# Mutating a nanobody against a phage tail assembly protein

The target was a bacterial phage tail assembly protein, or possibly one domain of it.

Target sequence: MEIKLSKEIEFEGKKYAELAIDLDELTGRDLVDAGVEASAITGRPVTDIDKTYQTCVAAKAAKVPPDMLFTLPARDFAKITSRVQNFLLSD

Starting nanobody, numbered sequentially along the chain: DVQLVESGGGLVQPGGSLRLSCAASESISGISLLAWYRQGPGEQRELVAVINNKGYAAYADSVKGRFTISRDNAKNMVYLLMSNLRPEDTAVYYCNRNPSGPWGQGTQVTVSS

All structures were predicted, and every outcome comes from comparing modelled interfaces rather than from measurement.

## 1. S32K, V50L and N98T

With S32K, V50L and N98T, the modelled interface deteriorated sharply. Originally, the binder's Ser32 (CDR1) hydrogen-bonded to target Asp67, its Val50 (CDR2) lay against target Val36 and Ala40, and its Asn98 (CDR3) touched target Pro65. The variant had no reliable placement, so its contacts could not be read.

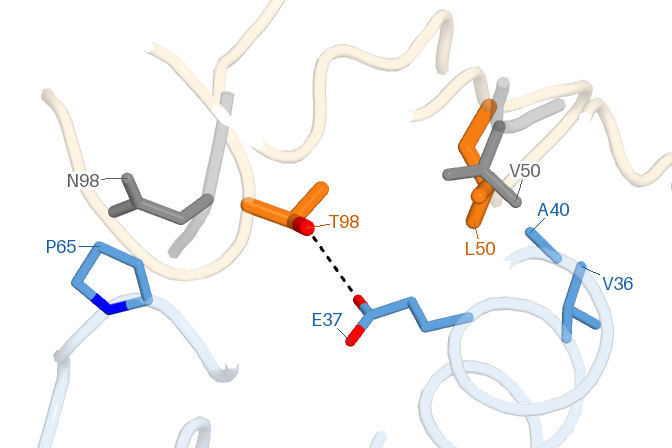
V50L and N98T near target Val36, Glu37, Ala40 and Pro65, with old side chains gray, new ones orange and target residues blue. These views use one predicted model apiece and draw its polar contacts as dashes; only those that persist from model to model count as bonds in the text.

## 2. L33V, A58F and R97N

Combining L33V, A58F and R97N also made the modelled interface much worse, leaving the binding position uncertain. The mutations shortened the CDR1 side chain against target Ile41, added bulk in CDR2 over target Val36 and Ala40, and removed the CDR3 charge paired with target Glu12. Any could have contributed.

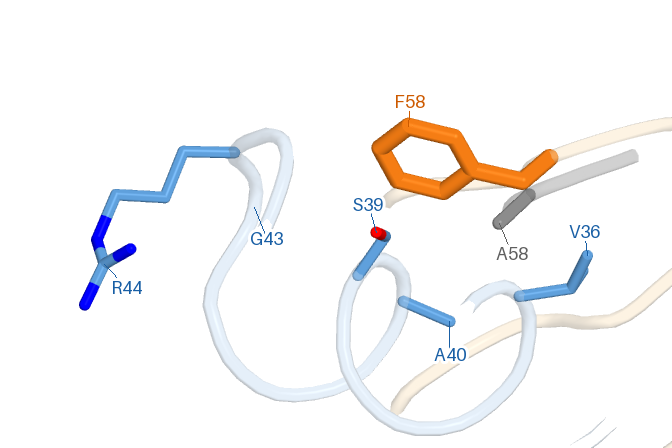
A58F with target Val36, Ser39, Ala40, Gly43 and Arg44.

## 3. Y56N

Y56N left the modelled interface essentially unchanged. In CDR2, Tyr56 had covered target Ala40 and Gly43 and hydrogen-bonded to the Gly43 backbone, whereas asparagine only grazed Ala40. The ring was apparently dispensable, but the starting design remained the running best.

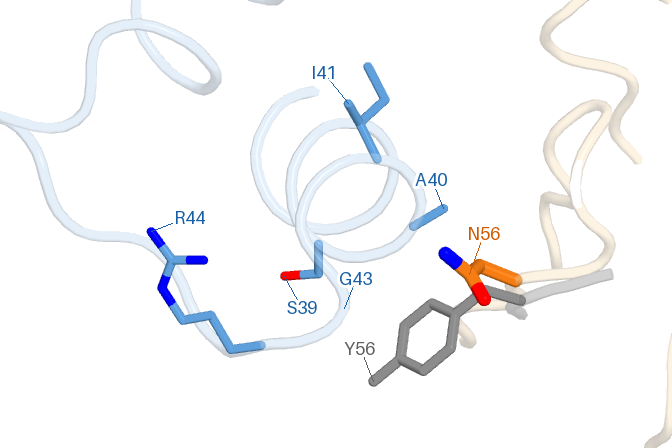
Y56N beside the target stretch from Ser39 to Arg44.

## 4. V50T, N98S and S100D

The modelled interface held steady under V50T, N98S and S100D, and none was kept. The binder's Thr50 retained target Val36 but lost Ala40, Ser98 traded target Pro65 for a hydrogen bond to Glu37, and Asp100 lost serine's contact with target Lys63. Gains and losses may have cancelled.

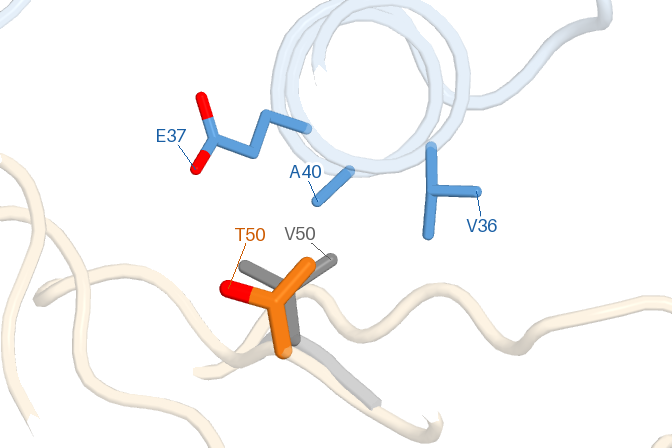
V50T with target Val36, Glu37 and Ala40.

## 5. A58T

A58T made no appreciable difference to the modelled interface. Alanine had rested on target Val36 and Ala40; threonine hydrogen-bonded to the Val36 backbone and touched Ser39 and Ala40. Burying a hydroxyl costs it its bonds to water, which may have offset the new bond.

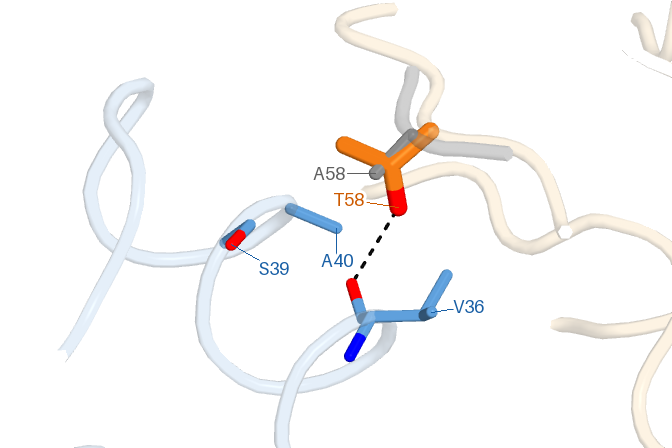
A58T with target Val36, Ser39 and Ala40.

## 6. S100D

On its own, S100D caused the modelled interface to deteriorate. Like serine, aspartate touched target Lys63, but it formed no salt bridge. The binder's Pro99 lost contact with target Lys60, yet that also happened in neutral variants, so the contacts do not explain the decline.

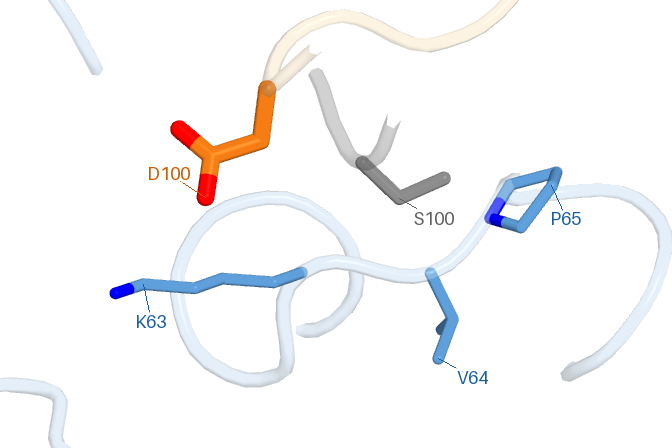
S100D near target Lys63, Val64 and Pro65.

## 7. G101S

After G101S, the modelled interface was about the same. Neither residue at this CDR3 position engaged the target consistently. The hydrogen bond from framework Tyr37 to target Glu37 disappeared, suggesting that it mattered little.

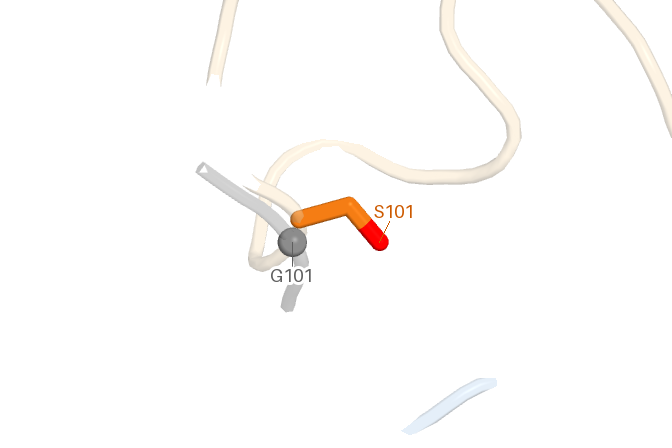
G101S, with no target residue close enough to draw.

## 8. V50M, Y56E and S100H

A large deterioration of the modelled interface followed V50M, Y56E and S100H. These replaced the binder residues touching target Val36, Ala40, Gly43 and Lys63, and no trustworthy arrangement emerged. As in variant 1, position 50 had grown, so crowding against the target helix is a possible but untested cause.

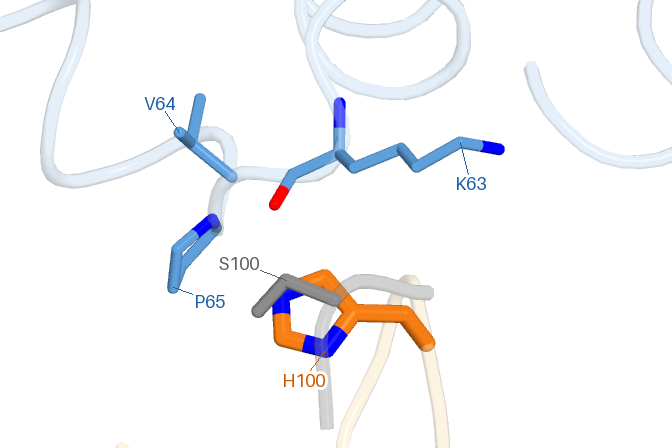
S100H near target Lys63, Val64 and Pro65.

## 9. Y56N, P99E and S100Y

With Y56N, P99E and S100Y, the modelled interface improved, and all three entered the running best. Where the binder's Pro99 had merely touched target Lys60, glutamate formed a salt bridge, despite lying near the like charges of target Asp30 and Glu37. Its Tyr100 kept the Lys63 contact and added a hydrogen bond to the Lys60 backbone, while its Asn56 lay against target Ala40 and Gly43. Since Y56N alone had been neutral, the CDR3 pair is the likelier source of the gain.

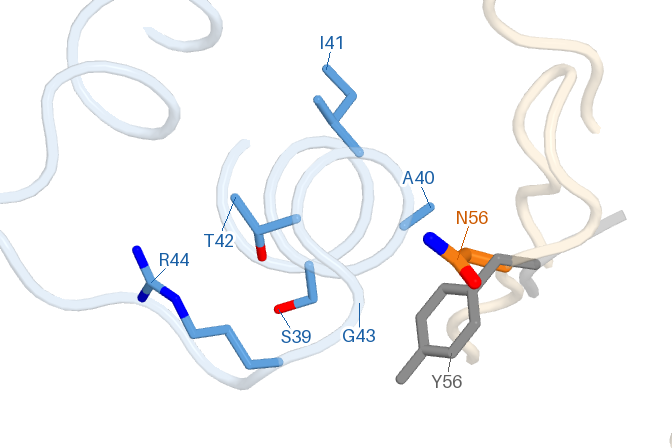
Y56N beside target residues Ser39 through Arg44.

## 10. L34M, N52S and Y100N

L34M, N52S and Y100N improved the modelled interface further and were carried forward. The binder's Met34, like leucine, had no lasting target contact. In CDR2, Ser52 preserved asparagine's hydrogen bond to the target Ala40 backbone, while Asn100 stayed on target Lys63 without tyrosine's hydrogen bond. Elsewhere, binder Leu33 gained target Glu37 and binder Arg97 gained target Pro65. The smaller side chains may have allowed closer seating, though no mutation was isolated.

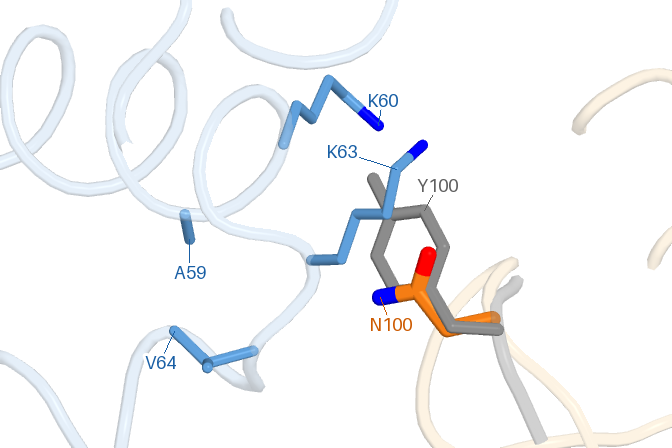
Y100N with target Ala59, Lys60, Lys63 and Val64.

## 11. R97S

The modelled interface deteriorated steeply with R97S alone. The binder's Arg97 had formed salt bridges with target Glu12 and Asp67 and leaned on Pro65; short, uncharged serine did none of this. Backbone hydrogen bonds involving binder Ser32 and Ser52 also vanished, suggesting that arginine helped position the whole nanobody.

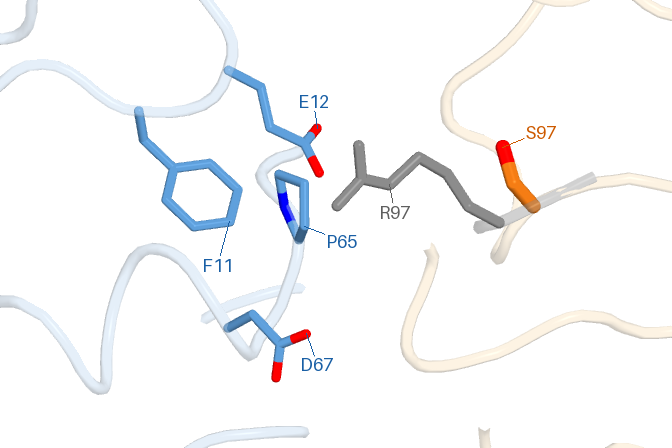
R97S with target Phe11, Glu12, Pro65 and Asp67.

## 12. S32E, V50I and Y59S

S32E, V50I and Y59S worsened the modelled interface. The binder's Glu32 reached target Ile41 and kept the backbone hydrogen bond to Asp67, but lost serine's other bond and placed an acid near that aspartate. Its Ile50 kept target Val36 and Glu37 but lost Ala40. In CDR2, Ser59, like tyrosine, only brushed target Val36, making the other mutations likelier causes.

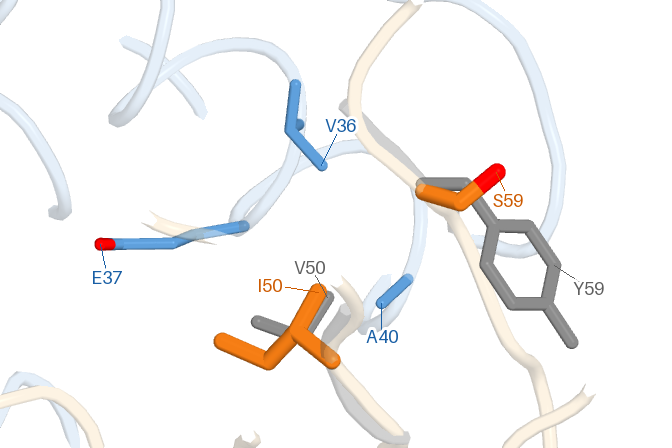
V50I and Y59S with target Val36, Glu37 and Ala40.

## 13. L33N, A57G and R97E

Under L33N, A57G and R97E, the modelled interface deteriorated greatly. The binder's Asn33 still touched target Ile41 and now hydrogen-bonded to the Glu37 backbone, while its Gly57 lost a marginal contact with target Ala40. Glu97 replaced the salt bridges with a negative charge beside target Glu12, probably the main harm given variant 11.

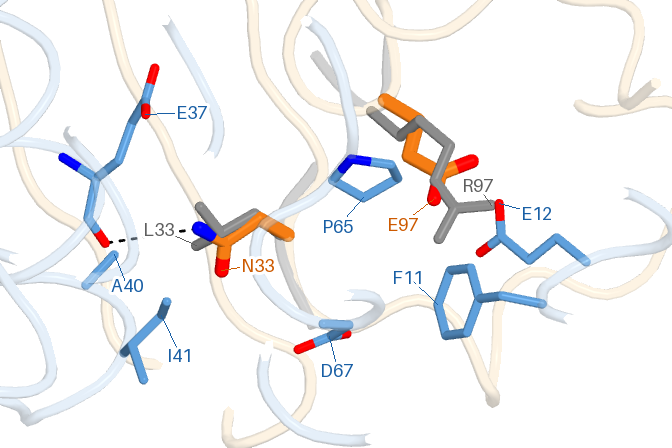
R97E and L33N with target residues including Glu12, Glu37, Ile41 and Asp67.

## 14. L33V, Y59L and E99Q

The combination L33V, Y59L and E99Q produced a far poorer modelled interface. The binder's Val33 retained target Ile41 but no longer reached Glu37, and its Leu59 lost a faint contact with target Val36. Gln99 relieved the repulsion from target Glu37 but reduced the Lys60 salt bridge to a hydrogen bond. Lost packing, lost charge or both could be responsible.

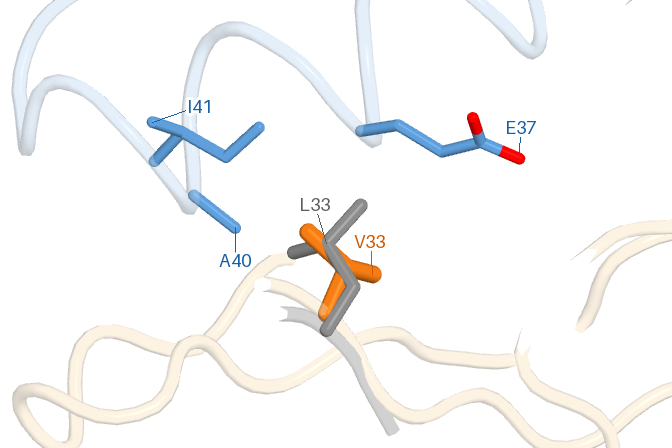
L33V with target Glu37, Ala40 and Ile41.

## 15. S32L

S32L improved the modelled interface and joined the running best. Leucine gave up serine's side-chain hydrogen bond to target Asp67, kept the backbone one, and settled against target Ile41, Asp67 and Phe70. Covering this largely hydrophobic patch was apparently worth more than the polar bond.

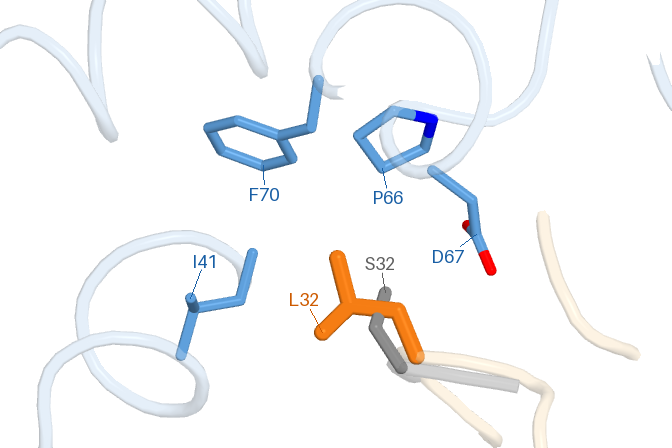
S32L with target Ile41, Pro66, Asp67 and Phe70.

## 16. N56V, R97F and E99R

The modelled interface became much worse with N56V, R97F and E99R. The binder's Val56 kept target Ala40 but lost Gly43, and its Phe97 made none of arginine's contacts. Arg99 left target Lys60 and took over Glu12 and Pro65, though not Asp67. Moving the positive charge along CDR3 did not appear to compensate.

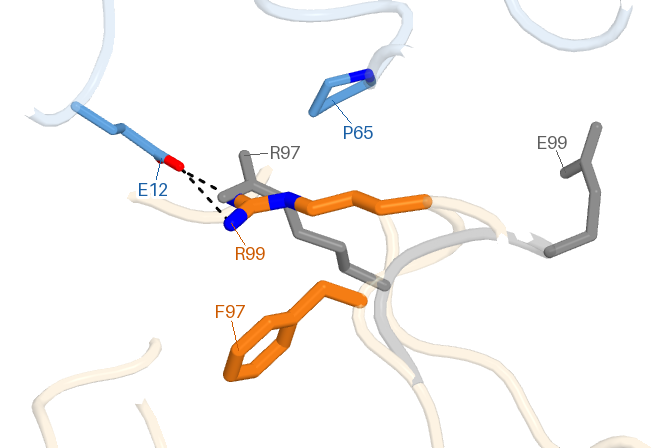
E99R and R97F near target Glu12 and Pro65, with the old binder superimposed on the new pose.

## 17. A58F, Y59F and R97S

With A58F, Y59F and R97S, the modelled interface deteriorated. The binder's Ser97 again lost arginine's contacts, and its Phe59 still only skimmed target Val36. Phe58 extended alanine's footprint on target Val36 and Ala40 to Ser39, Gly43 and Arg44. The decline was milder than for R97S alone, so the ring may have helped, but the running best had also gained Leu32 since then.

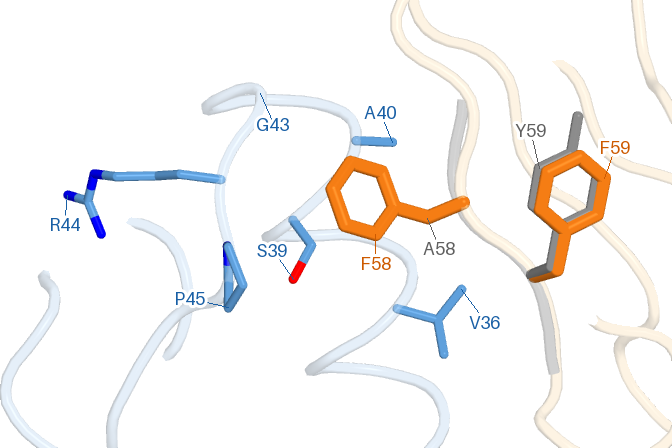
A58F and Y59F with target residues including Val36, Ser39, Ala40, Gly43 and Arg44.

## 18. G30S, I31L and N100G

G30S, I31L and N100G led to a poorer modelled interface. CDR1 positions 30 and 31 only grazed the target near Asp67, before and after. Gly100 lost asparagine's contact with target Lys63 and may have loosened the loop, while binder Val50 slipped off target Ala40.

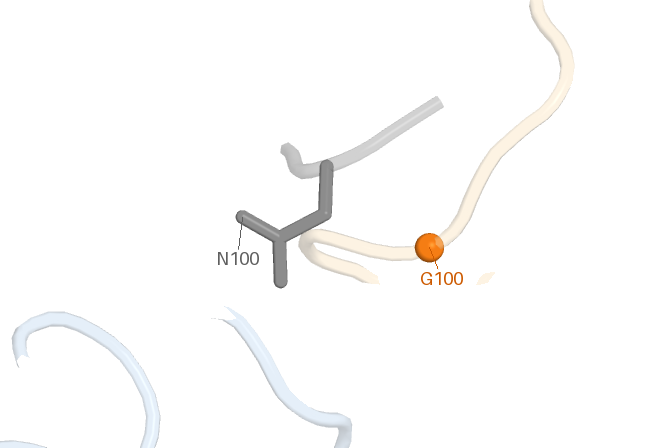
N100G, with the old binder superimposed on the new pose and no target residue close enough to draw.

## What the target wants

The best design was variant 15, carrying S32L, L34M, N52S, Y56N, P99E and S100N relative to the start. Its modelled interface was confidently predicted and far better than the original.

Best sequence: DVQLVESGGGLVQPGGSLRLSCAASESISGILLMAWYRQGPGEQRELVAVISNKGNAAYADSVKGRFTISRDNAKNMVYLLMSNLRPEDTAVYYCNRNENGPWGQGTQVTVSS

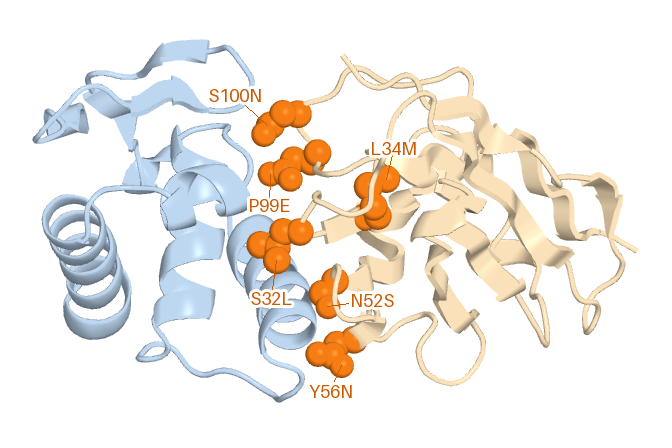
The whole final complex, with the target pale blue, the binder pale orange and side chains that differ from the start as orange spheres.

The predictions most clearly favor arginine at binder position 97, pairing with target Glu12 and Asp67; every variant that replaced it deteriorated. They also favor leucine at position 32, against target Ile41 and Phe70. Evidence from combined mutations supports leucine at 33, on target Glu37 and Ile41, and glutamate at 99, opposite target Lys60.

Along the target helix bearing Val36 and Ala40, the preferred model has nonpolar Leu47, Val50 and Ala58 from the binder, with Ser52 hydrogen-bonding to the target backbone and Asn56 sufficing in place of a ring. Binder position 100 accommodates a neutral polar side chain against target Lys63.

Above all, the predictions argue against removing or reversing the charge at binder position 97. More tentatively, they disfavor charged residues at 32, shortening 33, enlarging 50, losing the acid at 99, and aspartate or glycine at 100.